Client: My target is an anti-sigma factor antagonist from bacteria. Its site mixes exposed hydrophobic side chains with serines and positive charges, so a binder has to cover greasy surface while accommodating polar neighbours.

The target sequence is: MQIERQSIGTVVVLSPKGRLDGTSCPAFEAEVLAALDSSAGRLAVDLAGLDYISSAGLRVLLIAAKRSKASGGKVVLSGMRPEIREVFDISGFSAIFQILPGRDEAIAAFA

The starting 72-residue minibinder is: MKEYVDKVLAAMRKRGYSKDLIRKVEDIAREFEGKSESYMTALQIKLFELFAAEGEPVALVNKKGKVFTIPP

Computed backbone of the complex, before any changes:
């Protein structure tokens, strides 16, 4: 799995590609925690390249949300394919994240 | 919320989840008895955290009332 990282102003953007499952989630968690530390909790996650997420992947996002809030920031999500969005909707996760159509909108949410 | 949890519990029994984990879900359901539907997200997140802590597939119910599981 490839995880692209970009800093835009005070925001770090992470863009995982492929599948967030038991094999890939440890690397994703490490990147998320590093991004939160370097951005004071201002994290955007661009999910446009993601075609599967397990409960381990959802857990990482929940950890990120809790840690970003503690730092005074937030986690904004973008680009969810319909299959991924349904997982967030039925799990209740849609209610705890700001979810936007695309990466540009997600970055703008920190303005 | 009772209908949601009842469907989750039925799926857990059918799929062979442990009696201990089923009881923990029942305990959470009791914590939310009498609360309004505005607590639905809190219930869902608490159930998610329980399944994840146990390393078990997360049992969820969609808008049509069908049960899904999300692997760890």
């Amino acid at each position: 799995m490839q995880i692209e990282r970009q800093s835009i102003g005070t925001v770090v953007v992470l863009s995982p590609k492929g599948r967030l499952d038991g094999t890939s989630c440890p690397a994703f968690e490490a990147e998320v925690l590093a991004a939160l530390d370097s951005s004071a909790g201002r994290l955007a996650v661009d999910l446009a390249g993601l075609d599967y997420i397990s409960s381990a992947g959802l857990r990482v996002l929940l950890i990120a949300a809790k840690r970003s809030k503690a730092s005074g920031g937030k986690v904004v999500l973008s680009g969810m394919r319909p299959e991924i969005r349904e997982v967030f909707d039925i799990s209740g996760f849609s209610a705890i994240f700001q979810i936007l159509p695309g990466r540009d909108e997600a970055i703008a949410a920190f303005a | 919320m009772k209908e949601y949890v009842d469907k989750v519990l039925a799926a857990m029994r059918k799929r062979g989840y442990s009696k201990d984990l089923i009881r923990k879900v029942e305990d959470i359901a009791r914590e939310f008895e009498g609360k309004s539907e505005s607590y639905m997200t809190a219930l869902q997140i608490k159930l998610f955290e329980l399944f994840a802590a146990e390393g078990e597939p997360v049992a969820l119910v969609n808008k049509k009332g069908k049960v899904f599981t999300i692997p760890p």

Consultant: Every structure and outcome here comes from a computational prediction, with nothing measured in a lab. Each design is compared with the parent sequence, meaning the best one so far.

Client: Binder Thr41, in helix 3, rests against target Ala95. Does T41Y make the binder stickier?

Consultant: No, it is predicted to be far less sticky. No reliable binding arrangement emerges, so I can only infer that the ring is too bulky for this spot.

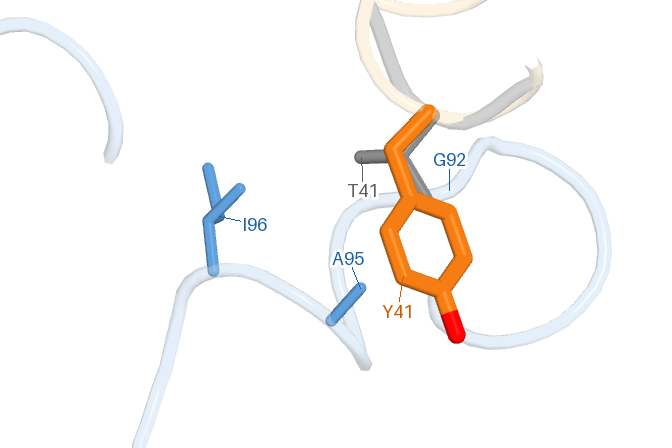
T41Y is overlaid on the parent's pose near target Gly92, Ala95 and Ile96, with the old side chain gray, the new one orange and target residues blue. In every panel, a dashed line is a polar contact in that particular model; the text follows the consensus of the predictions, so the two can differ.

Client: In the same helix, Gln44 hydrogen-bonds to the backbone of target Ile90 and touches Ser91. Which way does affinity move with Q44N?

Consultant: Downward, in the prediction. Asn44 keeps the Ser91 contact but loses the hydrogen bond, probably because it is a carbon shorter. Elsewhere, binder Leu60 leaves target Ile90, while binder Ile70 meets target Leu58.

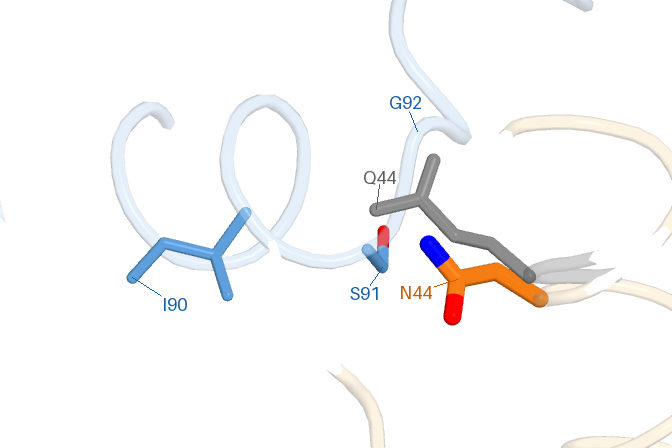
Q44N is shown beside target Ile90, Ser91 and Gly92.

Client: Binder Ile70, in strand 2, lies against target Ser54 and Ser55. Is I70A better, worse or equivalent?

Consultant: It is modelled as a far worse binder, with no dependable placement on the target. A lone methyl group probably leaves bare the surface that isoleucine covers.

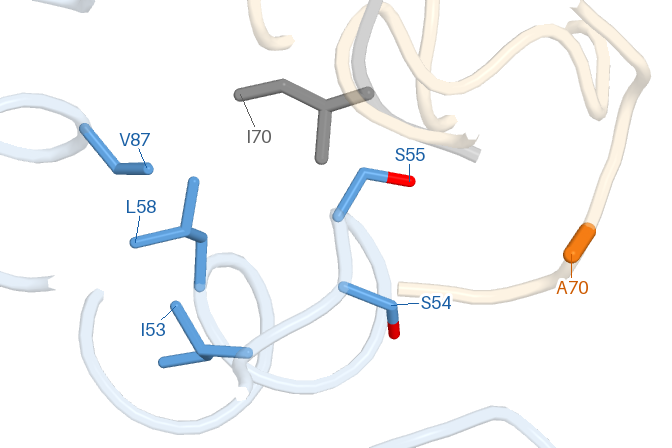
I70A is overlaid on the parent's pose near target Ile53, Ser54, Ser55, Leu58 and Val87.

Client: Binder Asn62, in strand 1, touches target Ile90. Does N62F leave binding intact?

Consultant: No, it severely impairs predicted binding, and the arrangement of the complex becomes uncertain. Phenylalanine suits isoleucine chemically, but there may be too little room for it here.

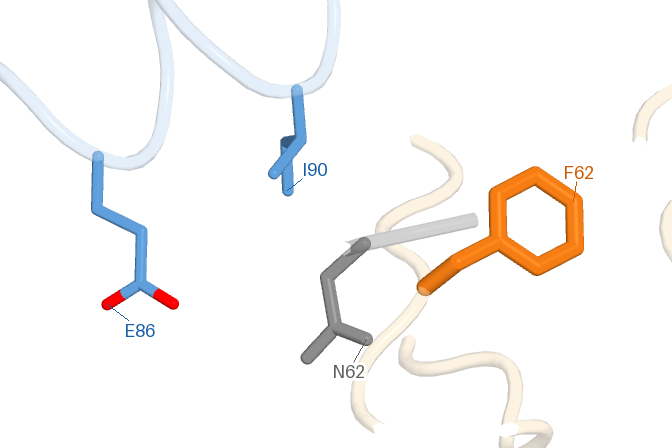
N62F is overlaid on the parent's pose near target Glu86 and Ile90.

Client: Could Q44S, replacing the glutamine that reaches target Ile90 and Ser91, cost the binder some grip?

Consultant: Yes, the modelled grip loosens. Ser44 only grazes target Ser91. Its hydroxyl can form hydrogen bonds, but apparently cannot reach the Ile90 backbone.

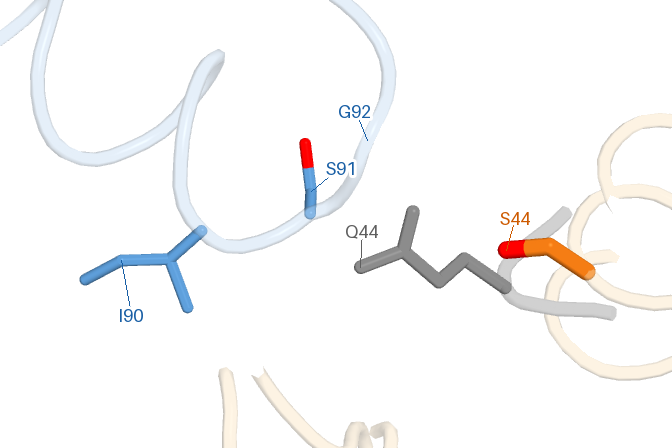
Q44S appears with target Ile90, Ser91 and Gly92.

Client: Pro72, at the binder's tail, brushes target Gly22, Ser54, Ser55 and Ala56. Does P72L retain, exceed or fall short of the parent sequence's binding?

Consultant: It is predicted to fall far short, without a trustworthy bound structure. Those faint contacts hardly explain it. Perhaps proline's rigidity steadies its neighbour Pro71, whose backbone hydrogen-bonds to target Ser55.

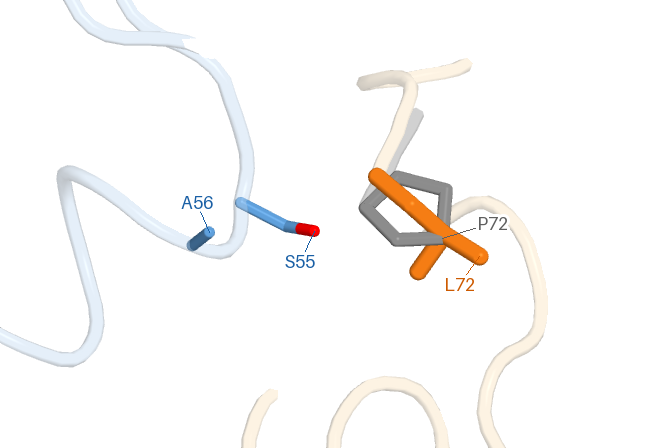
P72L is shown near target Ser55 and Ala56.

Client: Binder Ala52, in helix 3, just reaches target Arg59. Does A52V make the binder stickier?

Consultant: Yes, it is predicted to be stickier. Val52 settles against Arg59, and its extra methyl groups plausibly fill a gap, since arginine offers a hydrocarbon stem as well as a charge. A52V joins the parent sequence.

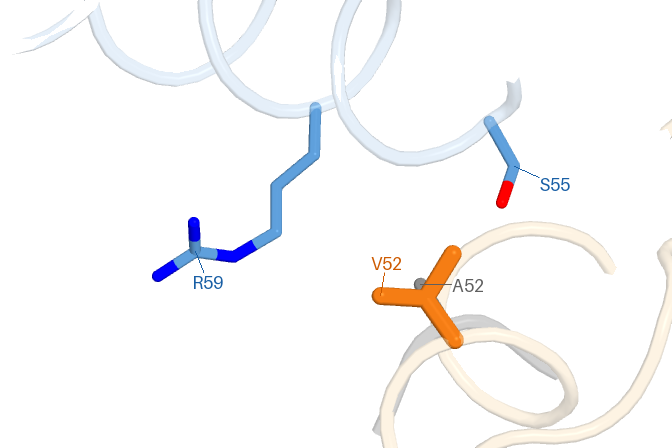
A52V is shown beside target Ser55 and Arg59.

Client: In this parent sequence, binder Asn62 only skims target Ile90. Which way does affinity move with N62D?

Consultant: Predicted affinity stays about where it is. Asp62 sits more snugly against Ile90, without evident benefit. Set beside the phenylalanine result, this suggests that size matters more than charge here. The parent sequence keeps Asn62.

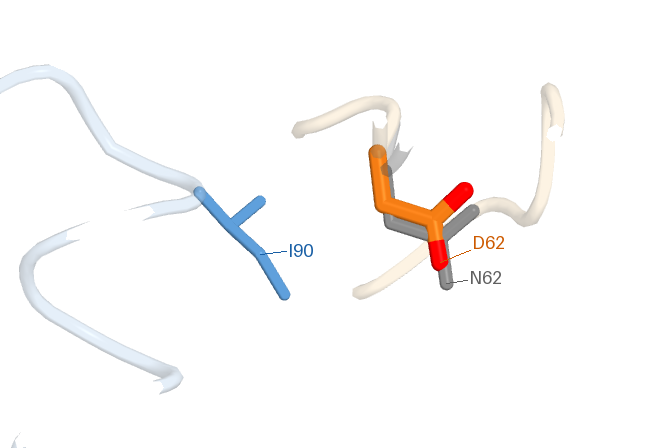
N62D appears next to target Ile90.

Client: Binder Ile45, in helix 3, now contacts target Leu62 and Phe93. How does I45L rate: better, worse or equivalent?

Consultant: Far worse, by prediction. Leu45 keeps Phe93 but trades target Leu62 for Ile96. The two side chains are isomers, so the likely issue is shape, with isoleucine's branch near the backbone fitting this patch better.

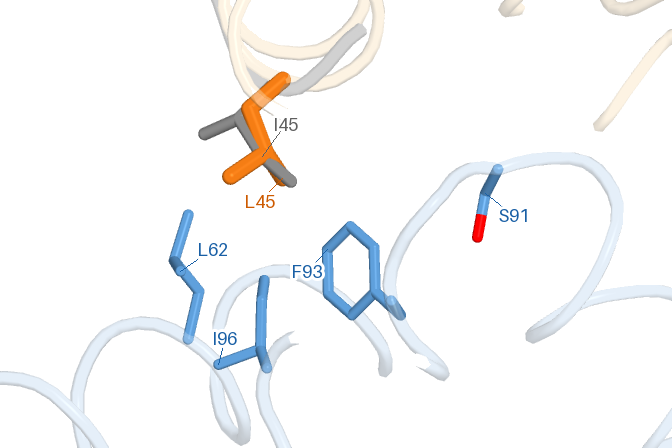
I45L is shown among target Leu62, Ser91, Phe93 and Ile96.

Client: Binder Gln44 still bonds to target Ile90 and leans on Ser91. Does Q44H leave binding intact?

Consultant: No, it impairs computed binding. His44 loses the bond and scarcely meets Ser91, while binder Thr41 and Ile45 part from target Ala95 and Phe93, respectively. The stiff ring may nudge this stretch of helix out of place.

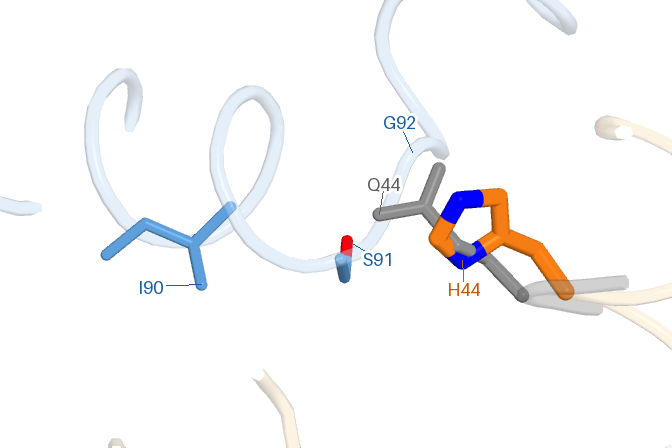
Q44H is drawn with target Ile90, Ser91 and Gly92.

Client: At that same contact with target Ile90 and Ser91, could Q44M cost some grip?

Consultant: Yes, the predicted grip loosens greatly. Met44 lies against target Gly92 instead, and the same Ala95 and Phe93 contacts disappear. Methionine has the length but lacks the amide, so both reach and polarity seem to count.

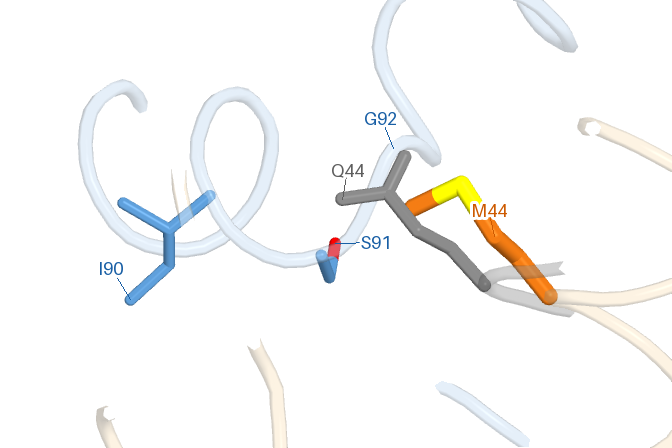
Q44M is shown near target Ile90, Ser91 and Gly92.

Client: Binder Glu49, in helix 3, lies across target Leu62 and forms a salt bridge with Lys66. Does E49A retain, exceed or fall short of the parent sequence's binding?

Consultant: It falls far short in the prediction. Ala49 makes no consistent contact with the target, which suggests that this position needs a longer side chain to span the gap.

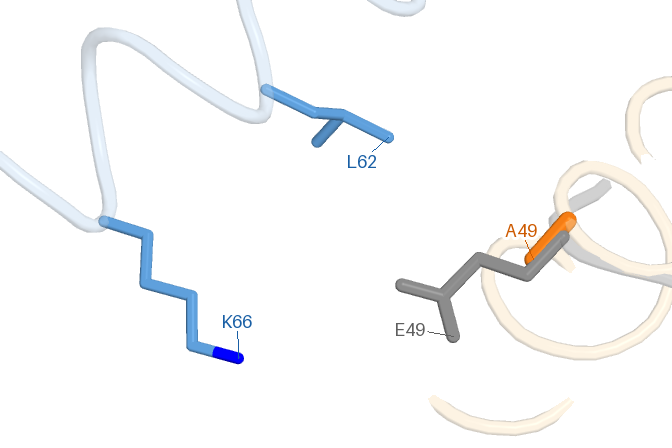
E49A appears with target Leu62 and Lys66.

Client: Its neighbour Phe48 nestles among target Ser55, Leu58, Arg59, Leu62 and Phe93. Does F48G make the binder stickier?

Consultant: No, it is expected to be much less sticky, and no convincing complex forms. Glycine presumably empties the hydrophobic centre of the interface and may also destabilize the helix.

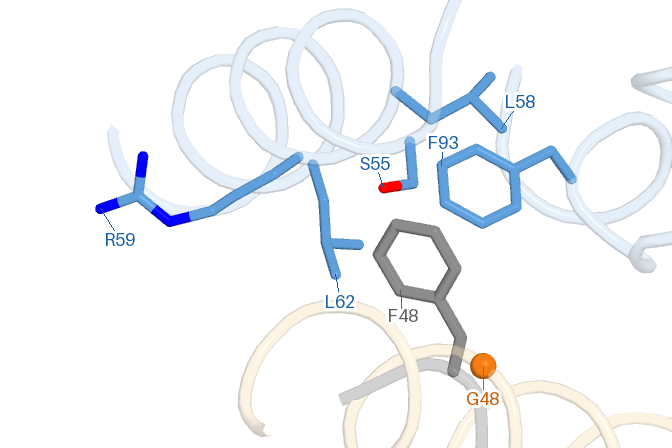
F48G is overlaid on the parent's pose among target Ser55, Leu58, Arg59, Leu62 and Phe93.

Client: Binder Leu60, in strand 1, presses on target Ile90 and Ser91. Where does affinity go with L60V?

Consultant: Upward, as modelled, so L60V joins A52V in the parent sequence. Val60 keeps both contacts, and binder Ile70 gains target Leu58. Valine is smaller and favors strands, which may help this region settle. Binder Gln44 loses its Ile90 hydrogen bond and Ser91 contact, so that bond is apparently dispensable in this setting.

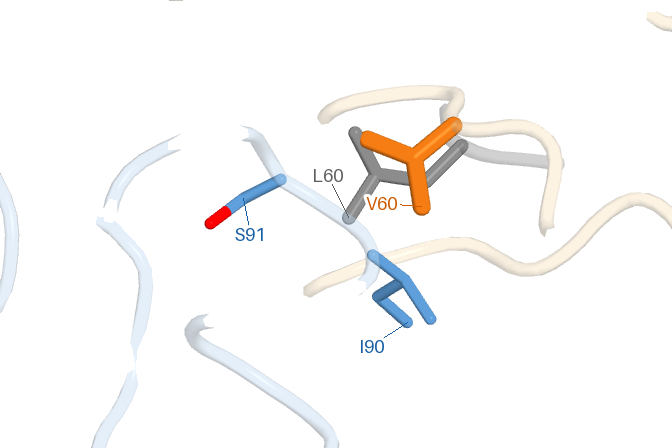
L60V is shown against target Ile90 and Ser91.

Client: Binder Phe68, in strand 2, also touches target Ile90. Is F68H better, worse or equivalent?

Consultant: It is a far worse binder in the prediction. His68 still meets Ile90, but the binder shifts. Its Thr41 leaves target Ala95, its Ile45 trades target Phe93 for Ile63 and Lys66, and its Glu49 leaves target Leu62 and gains a salt bridge with Arg59. A smaller, more polar ring probably anchors less well on isoleucine.

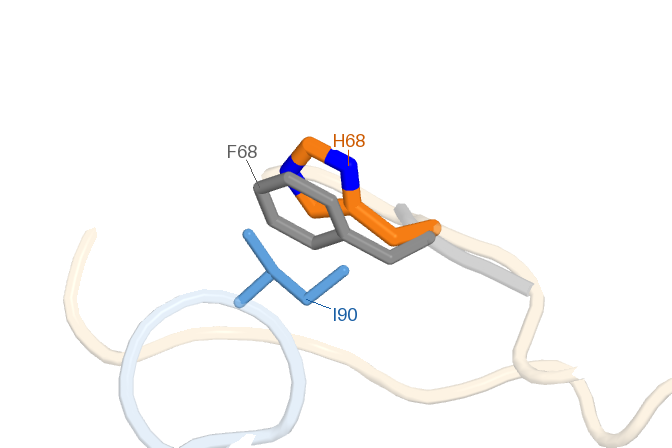
F68H is shown beside target Ile90, with the parent binder overlaid on the new pose.

Client: Does E49F, replacing the glutamate that meets target Leu62 and Lys66, leave binding intact?

Consultant: No, predicted binding suffers badly. Phe49 touches Leu62 but has no salt bridge. Binder Ile45 loses target Leu62 and Phe93, and binder Thr41 moves from target Ala95 to Ile96. The bulky ring seems to disturb how the helix sits.

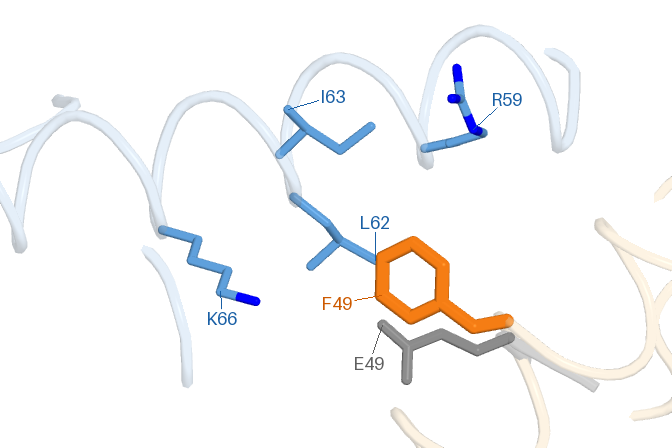
E49F appears among target Arg59, Leu62, Ile63 and Lys66.

Client: Could E49Q, another mutation of that glutamate facing Leu62 and Lys66, cost some grip?

Consultant: No, the computed grip stays about the same. Gln49 keeps target Leu62 without the salt bridge, and binder Gln44 regains target Ser91. Taken with alanine and phenylalanine, this suggests that a long, flexible, polar side chain matters more than its charge. The parent sequence keeps Glu49.

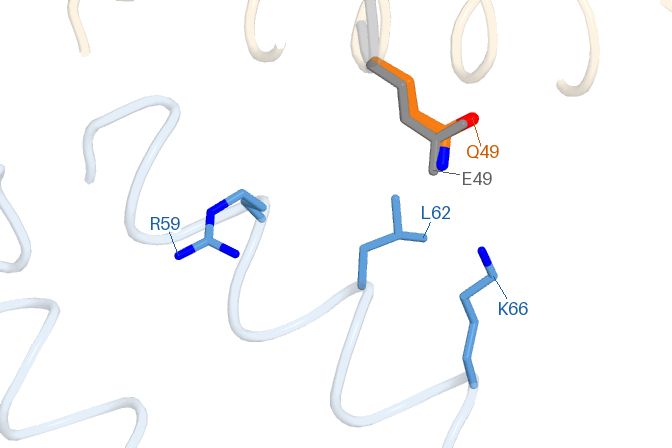
E49Q is shown with target Arg59, Leu62 and Lys66.

Client: Which design ranks best overall?

Consultant: The one carrying the mutations A52V and L60V. It is predicted to bind far better than the start, and its interface is modelled with confidence.

Its sequence is: MKEYVDKVLAAMRKRGYSKDLIRKVEDIAREFEGKSESYMTALQIKLFELFVAEGEPVAVVNKKGKVFTIPP

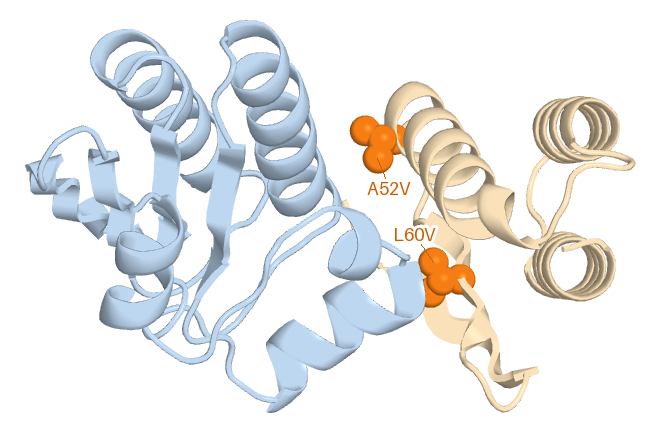
The whole final complex shows the target in pale blue and the binder in pale orange, with the A52V and L60V side chains as orange spheres.

Client: So what does this target want from a binder?

Consultant: The predictions favor a closely fitted hydrophobic centre. On the binder's helix 3, that means aromatic Phe48 among target Leu58, Leu62 and Phe93, with beta-branched Ile45 alongside. Around them, they favor compact Thr41 at target Ala95, valine at binder position 52 against target Arg59, and glutamate or glutamine at binder position 49 over target Leu62.

On the binder's strands, they favor hydrophobic Val60 and Phe68 against target Ile90, and Ile70 across target Ser54, Ser55 and Leu58. The tail does best as it is, with the Pro71 backbone bonding to target Ser55 and Pro72 beside it. Glutamine outranks each alternative tried at binder position 44, although its contacts are absent from the best design, and binder position 62 accepts asparagine or aspartate.

The predictions argue against large rings at binder positions 41, 49 and 62, stripping back the side chains at 48, 49 and 70, and a polar ring at 68. Even leucine for isoleucine at 45 is disfavored, so hydrophobicity appears to help only where the shape fits.